A small helical binder on the surface of PtsN

The surface this binder covers combines a helix bearing leucines, a methionine and two arginines with neighbouring strands and a glycine-rich loop carrying a phenylalanine. It belongs to PtsN, a putative PTS IIA-like nitrogen-regulatory protein from Alicyclobacillus. Every structure and binding effect described here comes from computation, and none from measurement.

The target sequence: MTILTRDHVCFLDESVATRTDVIRRMVELAFRLGHVDDVDVAVQAVEHREEEGTTGFGKGIAIPHGKSSAVREAALMFARLAKPVDWNSLDGVPVDTVFLILVPEGAHDEHLRLLSKLARKLMHDDFVSALREANAADQLVDTIRGALEE

The starting binder, 93 residues long: EEERRRRRRRRRRRMREILRFIRMFEEKMKKAEEGGGDEEDEDELIDDFLEYVVEQTDDMDVVYAIQMFIYHYLLPREEEEEERRRRRRRRRQ

The binder's second helix lies against target Arg113 and Arg120, while its third runs from target His65 past Phe57 to Met123. Swaps are always in the binder, and each mutant is built on and compared with the working design, the best so far.

What happens with Met60 to Leu and Tyr64 to Trp, both in the third helix? The modelled interaction gets much weaker. Leu60 keeps three hydrophobic partners but no longer reaches target His65. Trp64 loses the tyrosine's packing against target Phe57 and its hydrogen bond to the Thr55 backbone. Either swap could be responsible.

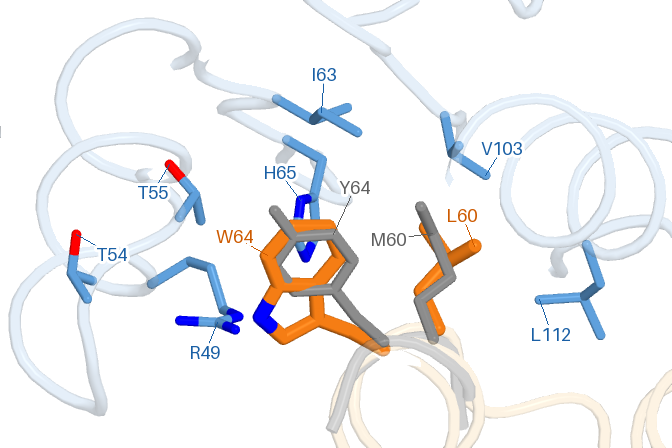
Tyr64 to Trp and Met60 to Leu near target Thr55, His65 and Leu112, with old side chains gray, new ones orange and target residues blue. Here and below, any dashes link polar atoms that lie close in one sampled model; the text follows the consensus of the predictions, so the two can differ.

How about Leu50 to Phe, Ile70 to Arg, Tyr71 to Phe and Leu74 to Val? This mutant badly underperforms in silico, and its position on the target is too uncertain to read new contacts. Leu50 originally rests on target Arg120, and the other three lie around Met123. A charged arginine may suit that methionine poorly.

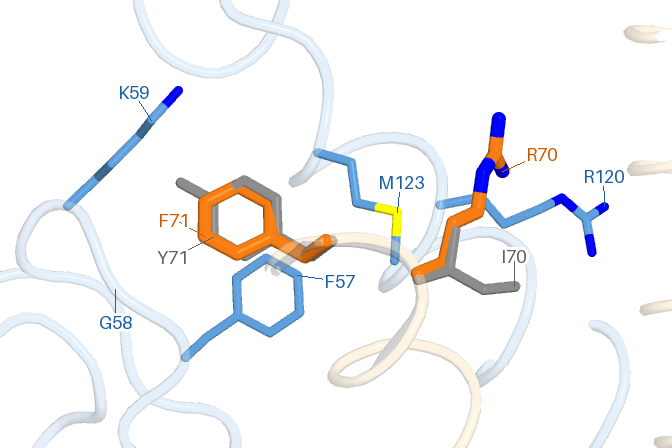
Tyr71 to Phe and Ile70 to Arg, with target Phe57, Lys59 and Met123.

What do Asp61 to Glu and Tyr64 to Asp do? They are expected to reduce affinity sharply, and no reliable complex emerges. Asp61 had formed a salt bridge with target Arg49. Tyr64 had sat among target Phe57, Ile63 and Leu115, where a small, charged aspartate would probably be costly to bury.

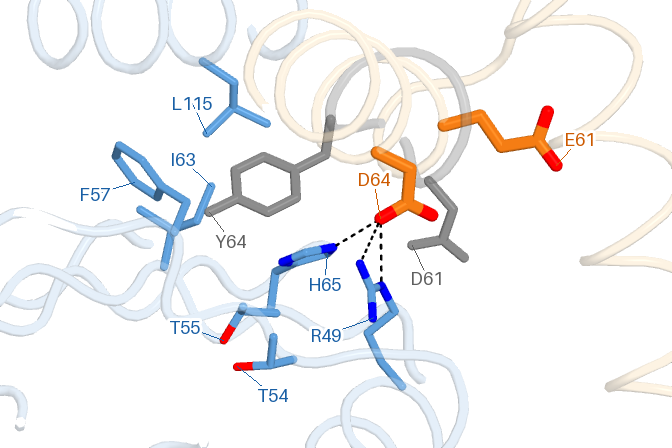
Tyr64 to Asp and Asp61 to Glu, with target Arg49, Phe57, Ile63 and Leu115.

Where do Leu50 to Pro, Glu55 to Met, Tyr64 to Phe and Tyr71 to Phe lead? The modelled interface deteriorates severely, leaving the binder without a convincing placement. Glu55 only grazed target Arg113, and the tyrosines lose just their hydroxyls. Proline is a natural suspect, since it could kink the second helix where it meets target Arg120.

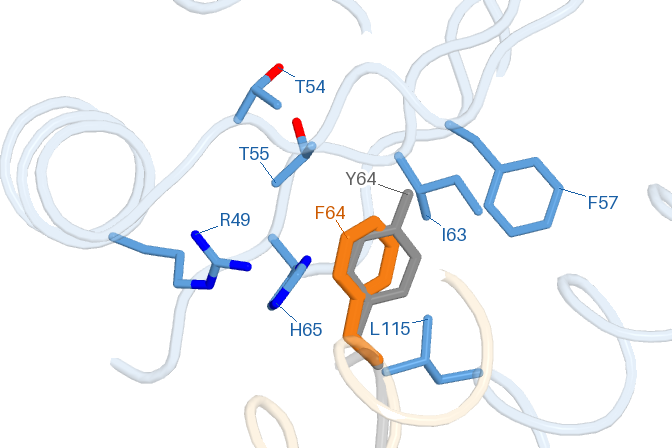
Tyr64 to Phe, with target Thr55, Phe57, Ile63 and His65.

What comes of Asp47 to Glu, Glu51 to Asp, Val54 to Leu and Asp59 to Leu? Predicted binding falls steeply, with no dependable arrangement to inspect. Asp47 and Glu51 had paired with target Arg120 and Arg113 respectively, and the other two lay near Leu112. Salt bridges depend on reach as well as charge, so the altered lengths may matter.

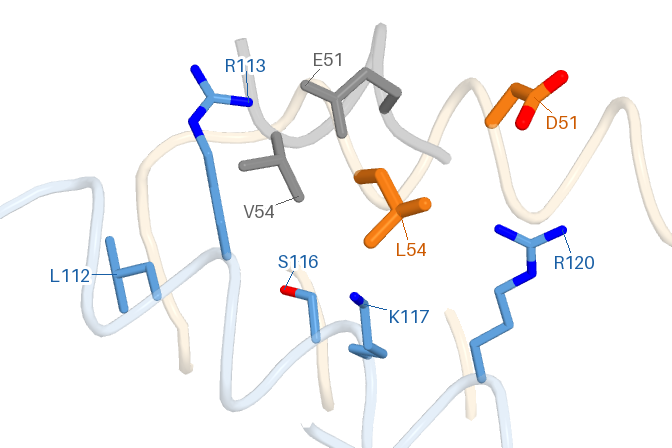
Val54 to Leu and Glu51 to Asp, with target Leu112, Arg113 and Ser116.

And Tyr64 to Phe with Tyr71 to Phe, by themselves? The modelled interaction gets stronger, and this becomes the working design. Phe64 gives up the hydrogen bond to target Thr55 but keeps all its packing, while Phe71 adds target Gly58 to Phe57, Lys59 and Met123. These sites seem to value the rings more than the hydroxyls. Both swaps were in the proline mutant, which points to Pro50 or Met55 as the trouble there.

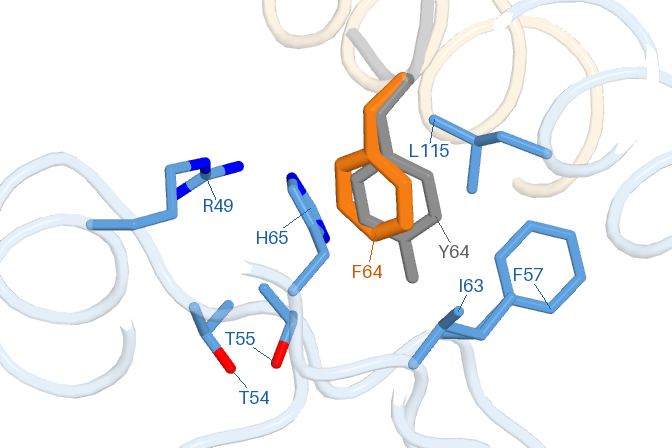
Tyr64 to Phe, with target Thr55, Phe57, His65 and Leu115.

How does the design take Glu51 to Tyr, Val63 to Tyr and Leu74 to Gly? It underperforms by a wide margin in silico, and no trustworthy pose is found. The swaps remove the acid facing target Arg113, put a large ring where valine touched Ser116, and introduce a glycine that may loosen the third helix.

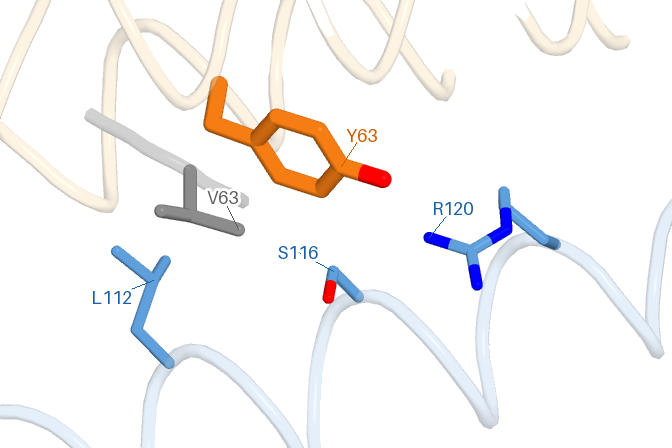
Val63 to Tyr, with target Leu112, Ser116 and Arg120.

What about Arg11 to Phe, Gln67 to Leu and Glu78 to Lys? Together they are expected to enhance affinity, and all three are carried forward. Leu67 forfeits the glutamine's hydrogen bonds to target Ser116 but adds Leu115 to its packing partners, plausibly a better match for this largely nonpolar stretch. Lys78 hydrogen-bonds to the backbone of target Met123, where glutamate had no lasting contact. Phe11, in the first helix, makes no consistent contact with the target.

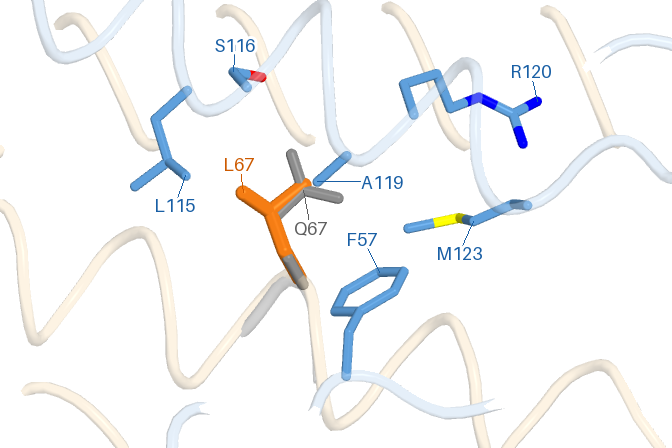
Gln67 to Leu, with target Leu115, Ser116, Ala119 and Met123.

What follows from Val54 to Leu, Met60 to Trp, Met68 to Leu and Leu75 to Glu? The modelled interface improves, and the working design takes on all four. Trp60 retains target His65, His111 and Leu112 and extends to Ile101, Val103 and Leu115, suggesting the methionine left room to fill. Leu54 adds target Ser116, and Leu68 stays on Phe57 and Leu90. Glu75 forms a salt bridge with target Lys59, though it sits near the like-charged Asp125, which binder Lys78 now pairs with. No single swap can claim the gain.

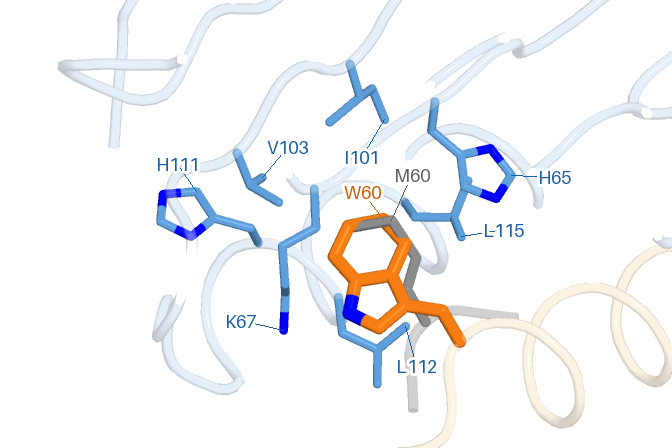
Met60 to Trp, with target His65, Ile101, Val103, His111 and Leu115.

Do Glu1 to Met, Asp61 to Asn and Arg92 to His matter? Predicted affinity hardly moves, so the working design stands. The two near the chain ends are away from the interface. Asn61 trades a salt bridge with target Arg49 for hydrogen bonds to Arg49 and Glu52, and escapes the repulsion from Glu52, perhaps an even exchange.

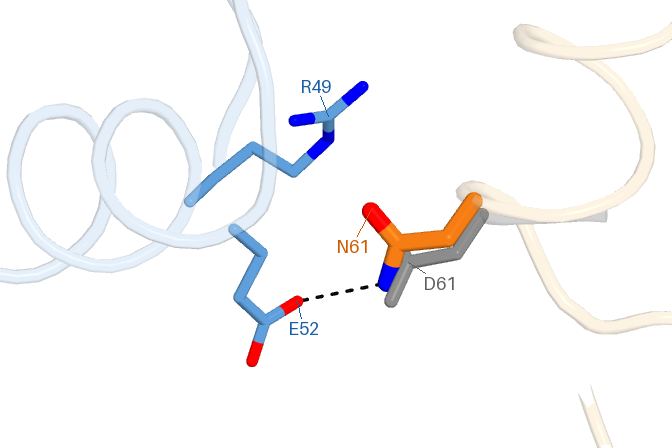
Asp61 to Asn, with target Arg49 and Glu52.

What is the effect of Asp47 to Asn, Leu54 to Tyr, Leu67 to Tyr and Phe71 to Trp? The modelled interaction becomes far weaker, and the binder cannot be placed with confidence. The charge facing target Arg120 is gone, and three larger side chains may crowd the target helix from Leu112 to Met123.

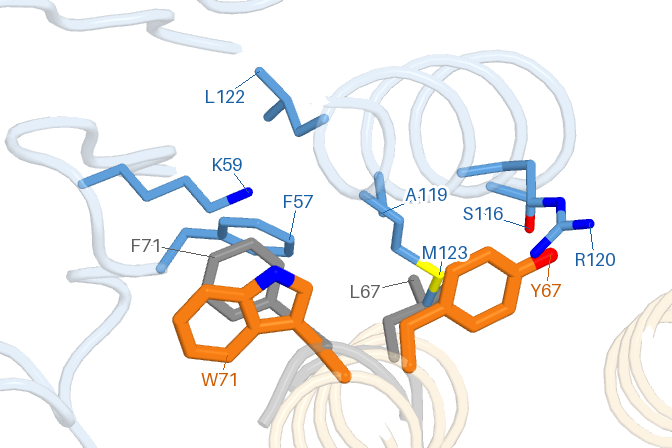
Phe71 to Trp and Leu67 to Tyr, with target Phe57, Ala119 and Met123.

How do Ile46 to Val, His72 to Tyr and Arg92 to His fare? They perform about level with the working design in silico and are not kept. Val46 still leans on target Arg120. Tyr72 preserves the histidine's contacts with target Leu90 and the Phe57 backbone and adds a backbone hydrogen bond to Asp91, while binder Phe71 slips off target Gly58.

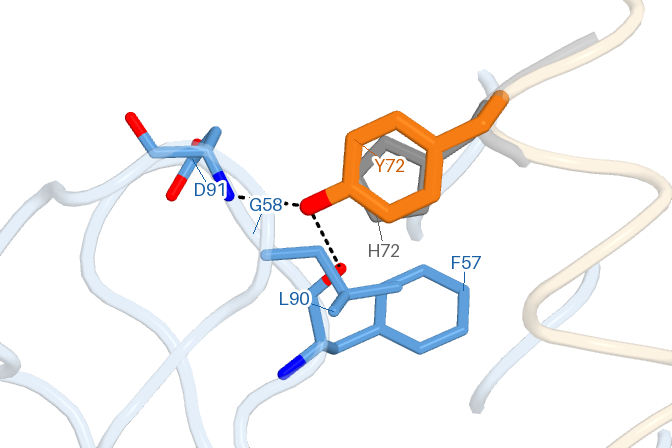
His72 to Tyr, with target Phe57, Leu90 and Asp91.

What of Asp47 to Ile, Leu67 to Ile and Phe71 to Leu? A large loss of affinity is expected, and the complex is too uncertain to interpret. Ile47 cannot form the salt bridge with target Arg120. Isoleucine's branching near the backbone and the loss of the ring at 71 could also spoil packing around target Met123.

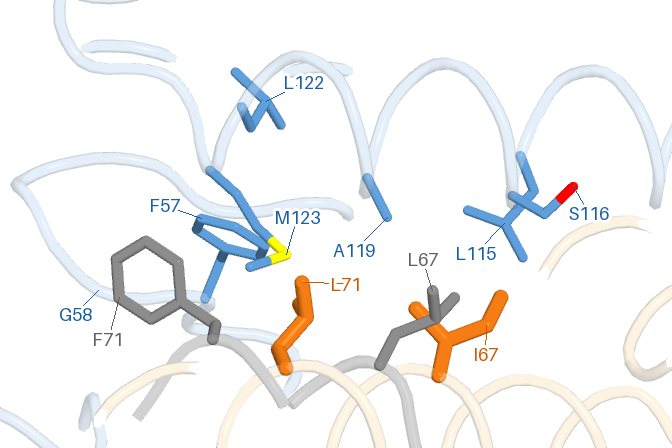
Phe71 to Leu and Leu67 to Ile, with target Phe57, Ala119 and Met123.

What happens with Leu54 to Glu, Phe71 to Trp and His72 to Gln? The modelled interface deteriorates markedly. Glu54 hydrogen-bonds to target Ser116 but abandons the leucine's packing on Leu112 and Arg113. Trp71 loses target Lys59, and Gln72 loses the hydrogen bond to the Phe57 backbone. The salt bridge from binder Glu51 to target Arg113 also disappears, so the damage looks widely spread.

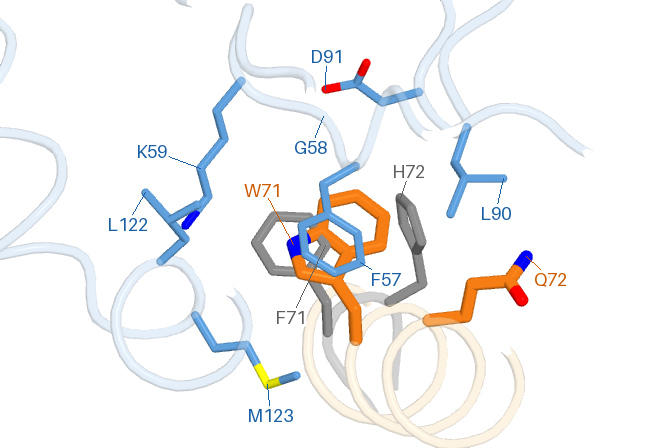
Phe71 to Trp and His72 to Gln, with target Phe57, Lys59, Leu90 and Met123.

And His72 to Tyr paired with Glu79 to Arg? The modelled interaction is essentially unchanged, and neither swap is adopted. Position 79 stays clear of the target. Tyr72 again reaches target Asp91, and the contacts do not explain why that brings no benefit.

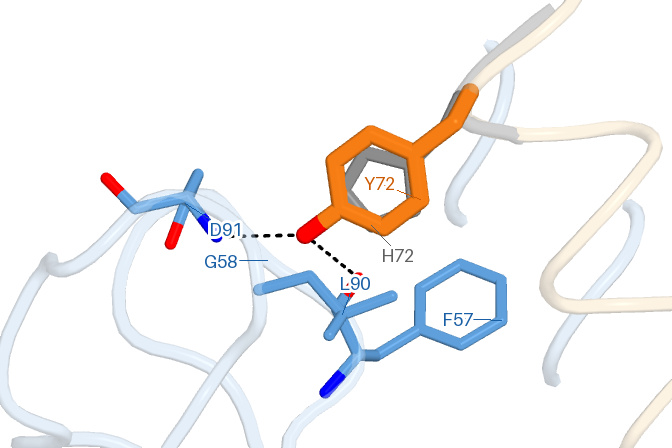
His72 to Tyr, with target Phe57, Gly58, Leu90 and Asp91.

What do Arg20 to Glu and Asp61 to Asn change? Very little in predicted affinity, so the working design is retained. Position 20 lies off the interface, and Asn61 again hydrogen-bonds to target Arg49 and Glu52, supporting the idea that a neutral amide serves as well as the acid.

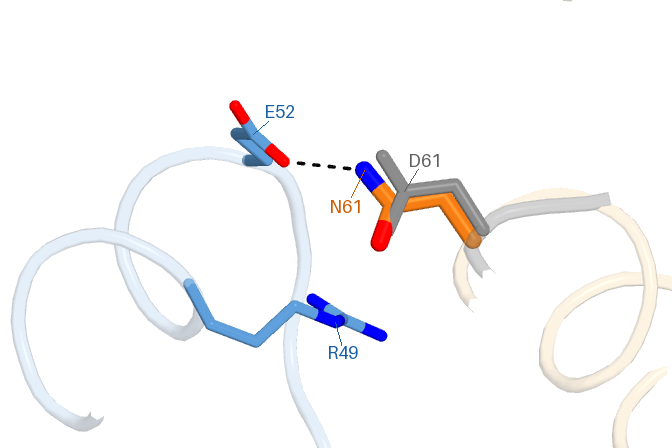
Asp61 to Asn, with target Arg49 and Glu52.

The best design is therefore the one that introduced Trp60. It carries Phe11, Leu54, Trp60, Phe64, Leu67, Leu68, Phe71, Glu75 and Lys78, has a confidently modelled interface, and far outperforms the start in silico.

Its sequence: EEERRRRRRRFRRRMREILRFIRMFEEKMKKAEEGGGDEEDEDELIDDFLEYVLEQTDDWDVVFAILLFIFHYLEPRKEEEEERRRRRRRRRQ

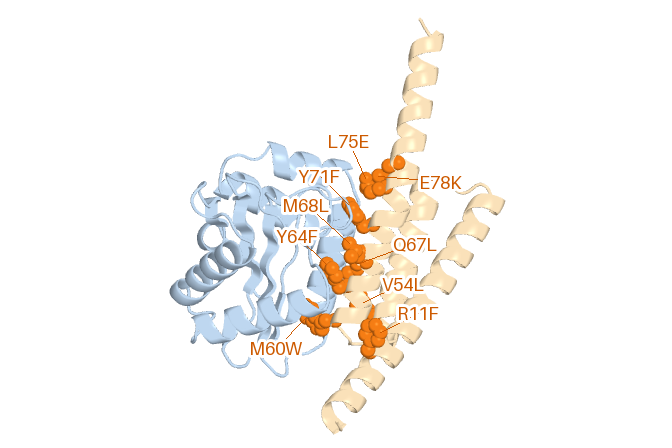
The whole final complex, with the target pale blue, the binder pale orange and side chains that differ from the start as orange spheres.

For this target, the predictions favor a hydrophobic face on the binder's third helix: tryptophan at 60 reaching target Ile101 and Val103, phenylalanines at 64 and 71 around target Phe57, and leucines at 67 and 68, supported by Leu54 on the second helix. Around it they favor complementary charges, with binder Asp43 and Asp47 facing target Arg120, Glu51 facing Arg113, Glu75 facing Lys59 and Lys78 facing Asp125. Binder position 61 accepts aspartate or asparagine, and 72 histidine or tyrosine.

Most swaps came in groups, so the warnings are inferences. The predictions argue against putting charges on the hydrophobic face, tryptophan at 64 or 71, tyrosine at 54, 63 or 67, proline or glycine in the contacting helices, and altering the acids at 47 and 51.